The target is the DUF2019 domain-containing protein from Agromyces badenianii.

Target sequence: MAQDVEELVAQYRDLLVQRSMESARPSVANKLFDRNHAIHKILRESDEGRRAISGLMDDDVDAVRLAAAVHTLQWDPVAAERVLEDIETGPGLVAFDAKWTLREYRDGNLNLDW

Starting nanobody binder, numbered sequentially along its chain: EVQLVESGGGLVQPGGSLRLSCTASGMLSNILLMGWYRQAPGNQRELAATITYFLIPFYADSVKGRFTISRDKNTVYLQMNSLKPEDTAVYYCHLIQLTESGEEEEYWGQGTQVTVSS

Predicted starting complex, target first:
């Protein structure tokens, strides 16, 4: 319910922060990504969950901003594209992911139902 | 000076499965993206699937739900299920990396043939 959304979005964020720190252990990074993806699929089913993810587009951790924007493309593409364009112009490896995501989304290649 | 070694192509009947793999070696840096493009006879090379550094996957509509891309460090995999004759193509491994100097470098494999026919 409402408690579940608060707990889930906290887990969603924590997994992305942990994933952003994992450069040496790909299997751990993959598991963190998969858990975050599963939580996103739960959160996206309600207005409250969708707003919780979209609020993270203002997060100060770039990997969190990236993931939140990618997921928000499913229900608020105008806001999500603006955030992705901002990330693309900034520093770091997230900039390439944002660039590629915008291109592939606009080409119709984004699939988040996996 | 990056080498891409592809494997897993072959001949399969409609409805069958194949698993492609591609391993990058050589002067590797931060791999921004790996993936698979395909080219059927008489057609332009087109996306099949790609996966980014942060593991965001992308799929062409024609393969959605049937193909799954995954990545483990320097190796990318494409699991291809429910194969159809229109999946017949040469599949090329694709890699983009970021050098220490901030340049994007793009590499392509030699291609592996996938043929789906009875």
């Amino acid at each position: 319910m409402a408690q579940d959304v608060e707990e889930l979005v906290a887990q969603y964020r924590d997994l992305l922060v942990q994933r952003s720190m994992e450069s040496a252990r790909p299997s751990v990074a993959n598991k963190l990504f998969d858990r975050n993806h599963a939580i996103h699929k739960i959160l996206r089913e309600s207005d409250e969950g969708r707003r919780a993810i979209s609020g993270l587009m203002d997060d100060d951790v770039d990997a969190v901003r990236l993931a939140a924007a990618v997921h928000t493309l499913q229900w608020d593409p105008v806001a999500a594209e603006r955030v992705l364009e901002d990330i693309e112009t900034g520093p770091g490896l997230v900039a390439f992911d944002a660039k590629w995501t915008l291109r592939e989304y606009r080409d119709g290649n984004l699939n988040l139902d996996w | 000076e990056v080498q891409l070694v592809e494997s897993g192509g072959g001949l399969v009947q409609p409805g069958g499965s194949l698993r492609l793999s591609c391993t990058a070696s050589g002067m590797l840096s931060n791999i921004l993206l790996m993936g698979w493009y395909r080219q059927a006879p008489g057609n332009q090379r087109e996306l099949a699937a790609t996966i980014t550094y942060f593991l965001i996957p992308f799929y062409a509509d024609s393969v959605k739900g049937r193909f799954t891309i995954s990545r483990d460090k320097n190796t990318v995999y494409l699991q291809m299920n429910s194969l159809k004759p229109e999946d017949t193509a040469v599949y090329y491994c694709h890699l983009i990396q970021l050098t220490e100097s901030g340049e994007e470098e793009e590499y392509w494999g030699q291609g592996t043939q996938v043929t789906v026919s009875s």

Every structure and outcome described here is a computed prediction, and none has been measured.

Problem: Is the I96E variant predicted to enhance binding of the starting design to the target?

Solution: No, it is predicted to reduce binding. In the binder's CDR3, I96 lies against the target's F96 and W100. Glutamate still reaches F96 but loses W100, and its charge is probably a poor match for these aromatic rings. The starting design remains the reference against which the next variant is judged.

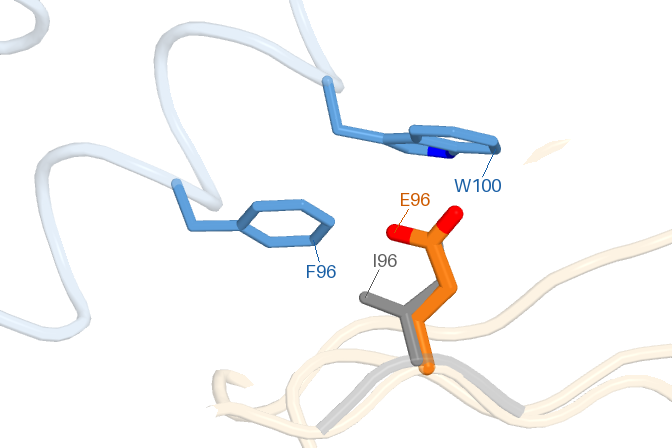
I96E beside the target's F96 and W100, with the old side chain in gray, the new one in orange and the target's residues in blue. Dashes in these pictures mark polar contacts in a single prediction; the description keeps to bonds found in a majority of the models.

Problem: How would binding to the target shift if the binder took on F58I and I96V?

Solution: It would likely weaken greatly. The binder's F58, in CDR2, rests against the target's W100, T101, E104, N109 and L110, while I96 meets F96 and W100. Both replacements shrink a hydrophobic side chain, which may leave the surface around W100 poorly covered. The variant cannot be placed reliably on the target, so its contacts are unknown, and neither replacement is kept.

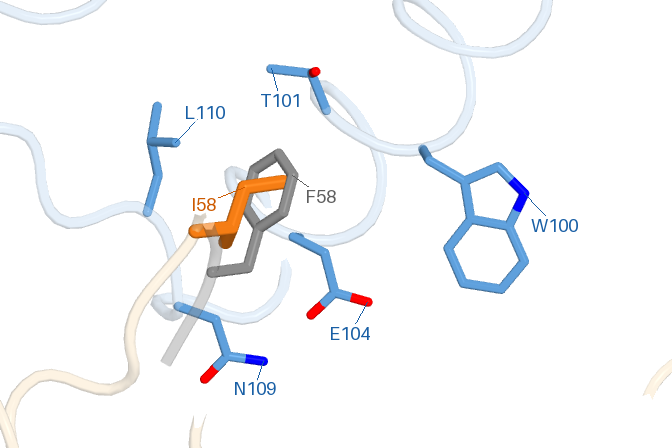
F58I with the target's W100, T101, E104, N109 and L110.

Problem: Do N30L and Y53I together make this a better binder?

Solution: No, a worse one, according to the prediction. The binder's N30 in CDR1 and Y53 in CDR2 both lean on the target's L93. Leucine at 30 keeps that contact, but isoleucine at 53 only grazes L93 and D97. Losing the broad tyrosine ring may be the cost, though the two effects cannot be separated. The reference stays as it is.

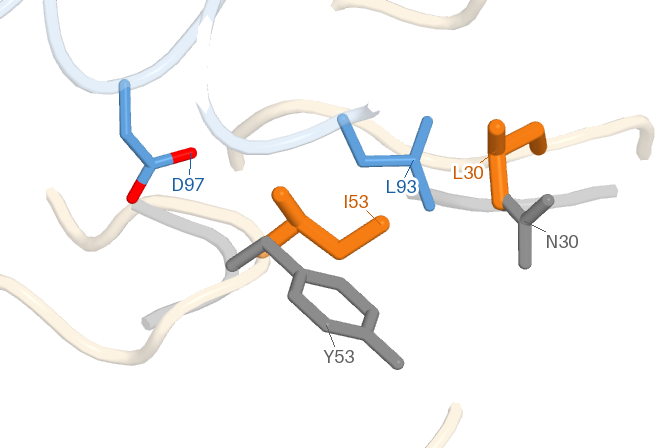
Y53I and N30L near the target's L93 and D97.

Problem: If F54H and E104L were made in the binder, would binding to the target suffer?

Solution: Yes, predicted binding would suffer badly. The binder's F54, in CDR2, nestles among the target's L66, L93, V94 and D97, with a backbone hydrogen bond to D97. Histidine keeps these contacts and adds hydrogen bonds to R19 and D97, but puts a polar ring in a largely oily pocket. In CDR3, the binder's E104 touches the target's F96 and forms a salt bridge with K99, whereas leucine holds no lasting contact. Either change could outweigh the new hydrogen bonds, and both are dropped.

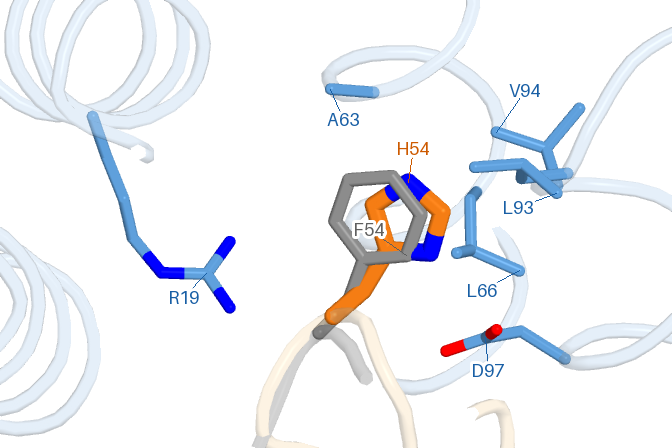
F54H among the target's R19, A63, L66, L93, V94 and D97.

Problem: Is the L98F variant expected to enhance binding?

Solution: No, it is expected to reduce binding. The binder's L98, in CDR3, just brushes the target's L93, and the larger phenylalanine finds no consistent partner. So small a change in contacts does little to explain the decline. Leucine stays.

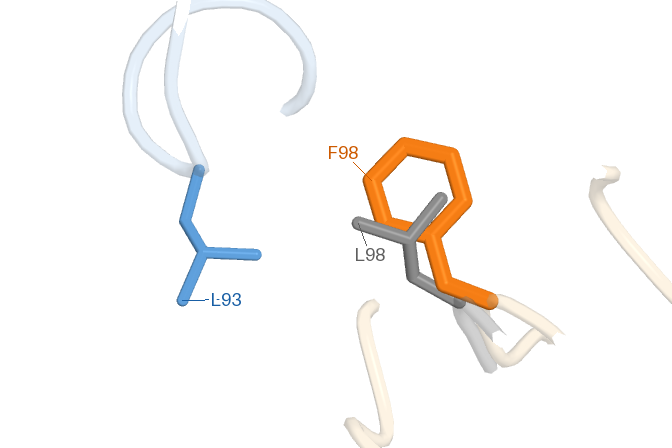
L98F near the target's L93.

Problem: How would binding shift if the binder took on P57I and F58A?

Solution: It would likely weaken sharply. At binder position 57 in CDR2, isoleucine meets the target's W114 as proline does. Alanine at 58 keeps the target's E104 and N109 but no longer reaches W100, T101 or L110. Removing the ring probably leaves a gap, although this pair does not isolate that effect. The binder's I56 gains contact with the target's D97, but the variant is discarded.

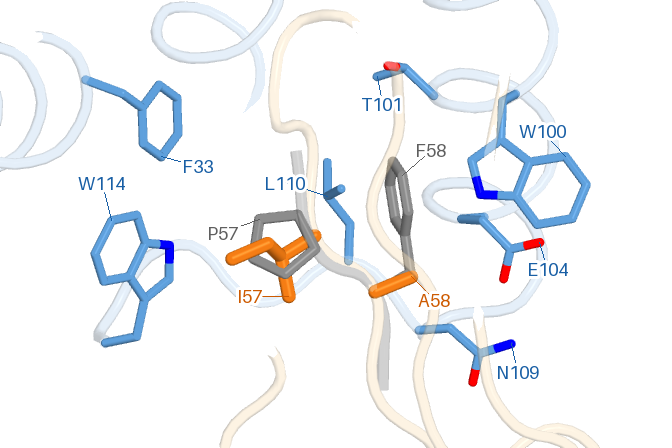
F58A and P57I with the target's F33, W100, T101, E104, N109, L110 and W114.

Problem: Do L33D and P57E make this a better binder?

Solution: No, the prediction is a far worse one. In the reference, the binder's L33 in CDR1 sits against the target's F96 and W100, and P57 against W114. The variant has no dependable modelled position on the target. Both replacements bring negative charge to aromatic surfaces, where shedding water would plausibly be costly. Neither is retained.

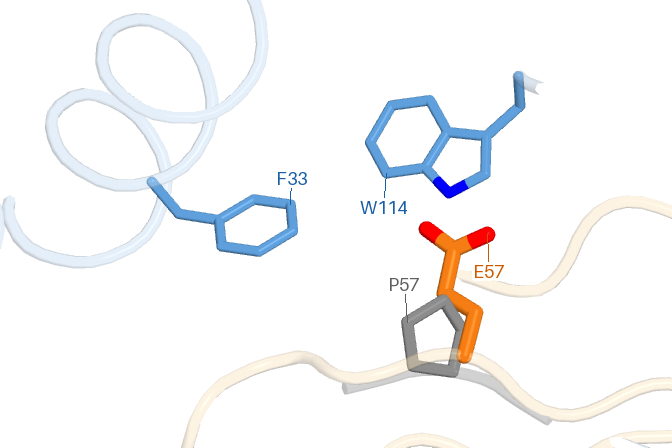
P57E beside the target's F33 and W114.

Problem: If F58I alone were made, would binding suffer?

Solution: Yes, binding is predicted to suffer severely. Isoleucine still touches the target's E104 and N109, but gives up W100, T101 and L110. The binder's T52 also loses W100, while Y53 gains a backbone hydrogen bond to the target's D97. This variant isolates position 58 and suggests that hydrophobicity is not enough there: the reach and flat face of phenylalanine seem to matter. F58 stays.

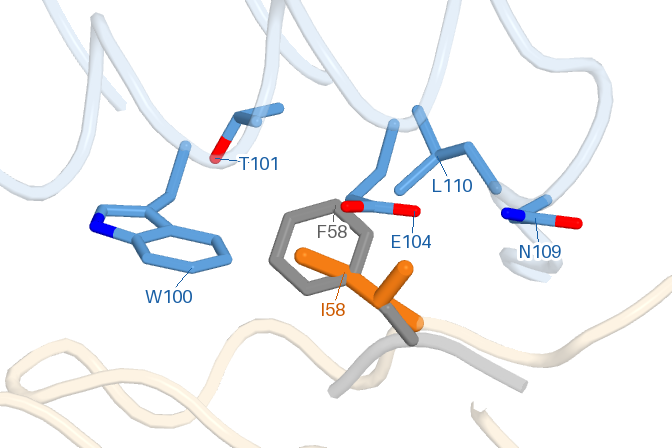
F58I with the target's W100, T101, E104, N109 and L110.

Problem: Is the L33F variant predicted to enhance binding?

Solution: No, it is predicted to reduce binding. Like leucine, phenylalanine contacts the target's F96 and W100, but its neighbors rearrange. The binder's T50 now presses against W100 and L98 against F96, while I96 loses F96. The bulkier ring may crowd a patch that leucine already fits, though the contacts alone do not settle this. The reference is unchanged.

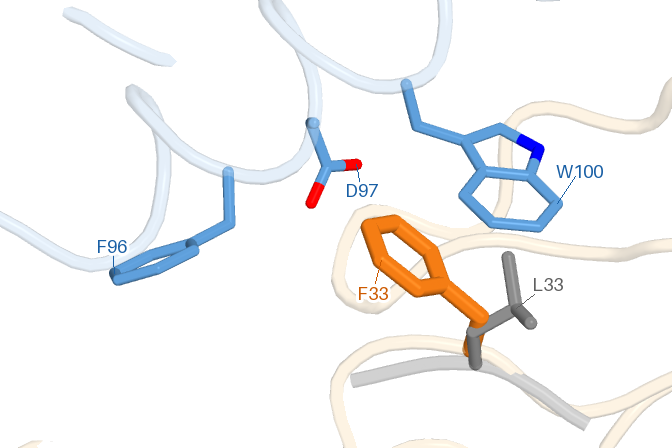
L33F beside the target's F96, D97 and W100.

Problem: How would binding shift if the binder took on H94K?

Solution: It would probably strengthen. Binder position 94 lies at the base of CDR3, where histidine and lysine alike make only glancing contact with the target's W100. Lysine is more flexible and more reliably positive, but no new contact accounts for the gain. The H94K variant becomes the reference.

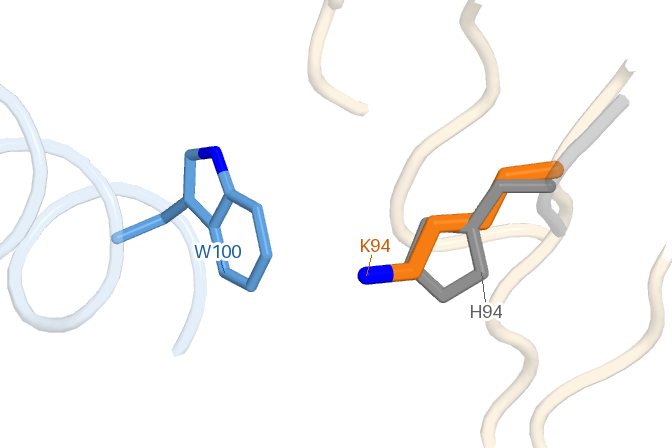
H94K near the target's W100.

Problem: Does L55R make this a better binder?

Solution: Yes, it is predicted to. The binder's L55, in CDR2, lies against the target's R19, N30 and F33. Arginine loses R19, keeps the other contacts and adds a hydrogen bond to the target's N30, while the binder's I56 picks up D97. A long stem with a polar tip appears to suit this partly aromatic, partly polar surface. L55R joins H94K in the reference.

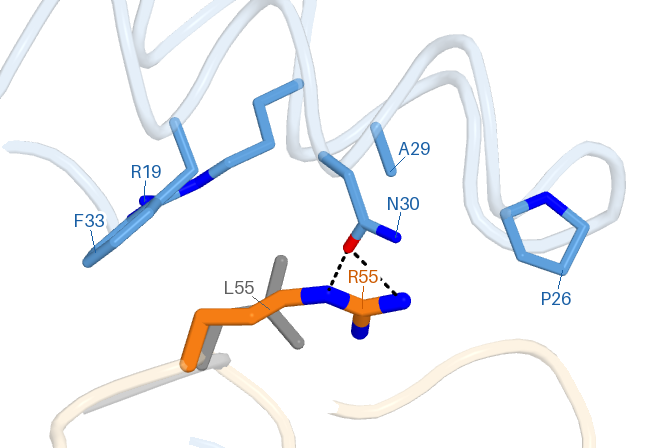
L55R with the target's R19, P26, A29, N30 and F33.

Problem: If L32Q and T50F were made, would binding suffer?

Solution: Yes, modelled binding would suffer heavily. The binder's L32, in CDR1, covers the target's F96, which glutamine fails to hold. In CDR2, T50 hydrogen-bonds to the target's W100; phenylalanine cannot, and instead leans on W100 and E104. The binder's I31 and Y53 gain contacts while its N30, T52 and I56 lose some, suggesting a disturbed fit across both loops. The loss cannot be assigned to either replacement, and neither is kept.

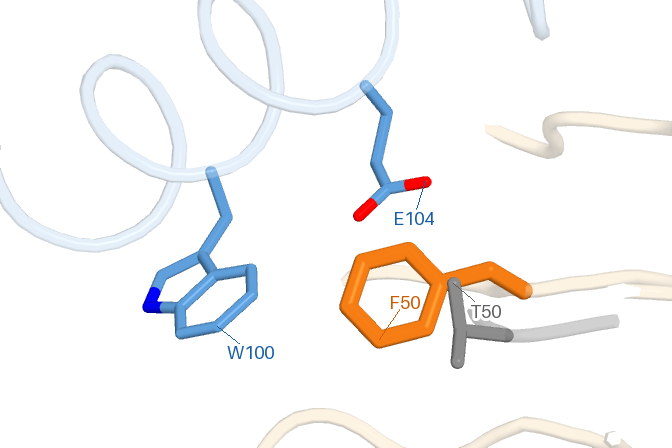
T50F beside the target's W100 and E104.

Problem: Is the P57I variant expected to enhance binding?

Solution: No, it is expected to reduce binding. Isoleucine preserves the contact with the target's W114, and the binder's Y59 gains one with N111. However, the binder's T50 loses its hydrogen bond to the target's W100, and T52 no longer rests on that ring. Removing the rigid proline may let CDR2 shift with too little gained in return. The reference keeps P57.

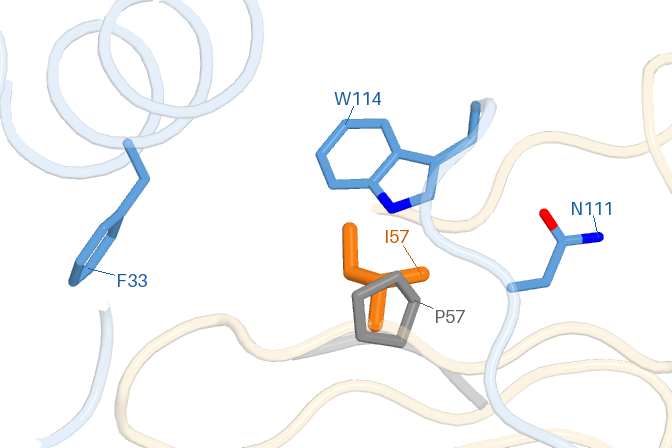
P57I with the target's F33, N111 and W114.

Problem: How would binding shift if the binder took on L33Y and F58L?

Solution: It would likely weaken a great deal. The binder's L33 meets the target's F96 and W100, and F58 spans the surface from W100 to L110. No trustworthy arrangement of the complex emerges for this variant. Extra bulk at 33 and loss of the ring at 58 each echo an earlier unfavorable replacement, so both may contribute. The pair is set aside.

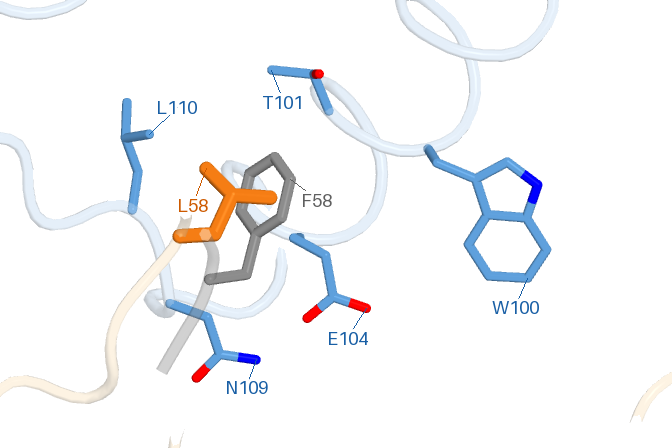
F58L with the target's W100, T101, E104, N109 and L110.

Problem: Do T50L and F58L make this a better binder?

Solution: No, a much worse one in the prediction. Leucine at binder position 50 touches the target's W100 but cannot supply threonine's hydrogen bond. Leucine at 58 retains only the target's E104. The binder's Y53 gains a backbone hydrogen bond to the target's D97, but its N30 loses L93 and its I56 loses D97. The result again fits a need for the ring at 58, though T50L may share the cost. The reference stands.

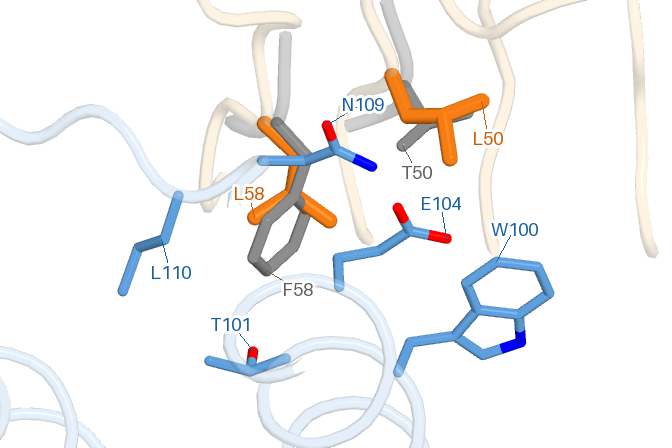
F58L and T50L with the target's W100, T101, E104, N109 and L110.

Problem: If R55Y were made, would binding suffer?

Solution: Yes, binding is predicted to suffer. Tyrosine lies against the target's R19, N30 and F33, much as leucine did, but lacks arginine's hydrogen bond to N30. The binder's P57 and Y59 gain contacts with the target's F33 and N111, respectively, while T50 loses its bond to W100 and F58 loses N109. A rigid ring seems to serve this site less well than a flexible, charged side chain. R55 stays.

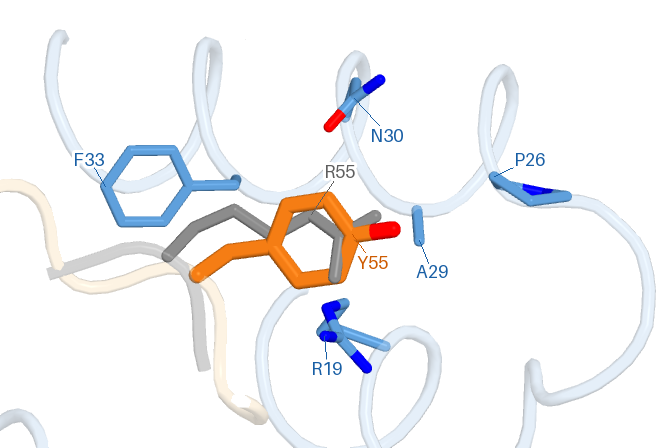
R55Y with the target's R19, P26, A29, N30 and F33.

Problem: Is the variant with P57I and Y59T predicted to enhance binding?

Solution: Yes, it is predicted to enhance binding. The binder's I57 keeps the target's W114, touches N111 and forms a backbone-to-backbone hydrogen bond with it, which proline, lacking an amide hydrogen, could not donate. Next along CDR2 after F58, T59 preserves tyrosine's backbone bond to the target's N109 and adds a hydrogen bond and close contact with N111. The binder's R55 also gains a salt bridge to the target's D34.

As with P57I alone, the binder's T50 and T52 lose their hold on W100, but here the closer pairing with the target's loop appears to compensate. Adding Y59T turns an unfavorable replacement into a favorable pair, although Y59T by itself is untested. Both are carried forward.

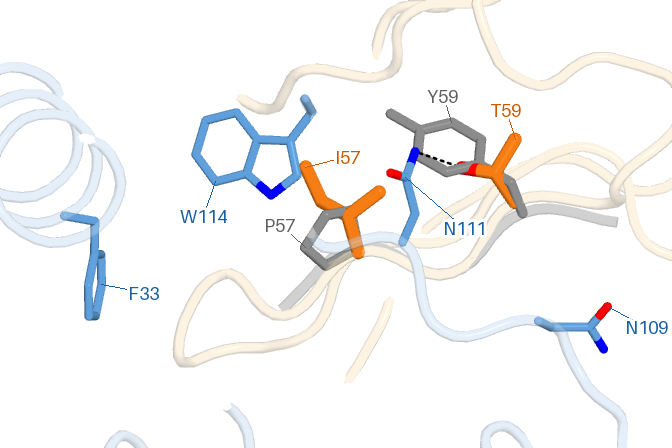
P57I and Y59T with the target's F33, N109, N111 and W114.

The best design overall carries L55R, P57I, Y59T and H94K. It is predicted to bind far better than the starting design, and its interface is modelled with confidence.

Final sequence: EVQLVESGGGLVQPGGSLRLSCTASGMLSNILLMGWYRQAPGNQRELAATITYFRIIFTADSVKGRFTISRDKNTVYLQMNSLKPEDTAVYYCKLIQLTESGEEEEYWGQGTQVTVSS

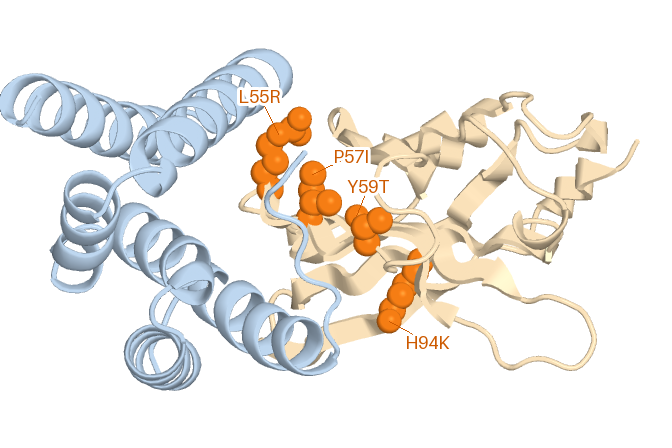
The whole final complex, with the target in pale blue, the binder in pale orange and the side chains that differ from the start as orange spheres.

The predictions favor a binder that covers this target's hydrophobic helical surface and makes polar contacts around its edges. CDR2 carries most of the interface. The clearest preference is for phenylalanine at binder position 58, against the target's W100, T101, E104, N109 and L110. The best design also keeps F54 in the pocket around the target's L66, L93 and V94, with Y53 beside L93. The target's F96 and W100 appear to prefer medium-sized aliphatic partners, supplied by the binder's L33 and I96, with L32 also on F96.

At the edges, the predictions favor arginine at binder position 55, facing the target's N30, F33 and D34, and isoleucine at 57 together with threonine at 59, bonding to the target's loop at N109 and N111. Lysine is preferred to histidine at binder position 94, for reasons the contacts do not reveal. The salt bridge from the binder's E104 to the target's K99 is retained, though its value is never isolated.

The predictions weigh against smaller side chains at binder position 58, acidic residues facing the target's aromatic rings, larger rings at 33 or 98, and P57I without its partner at 59. Variants with bulky hydrophobic residues at 50 also fare poorly, though always alongside another replacement.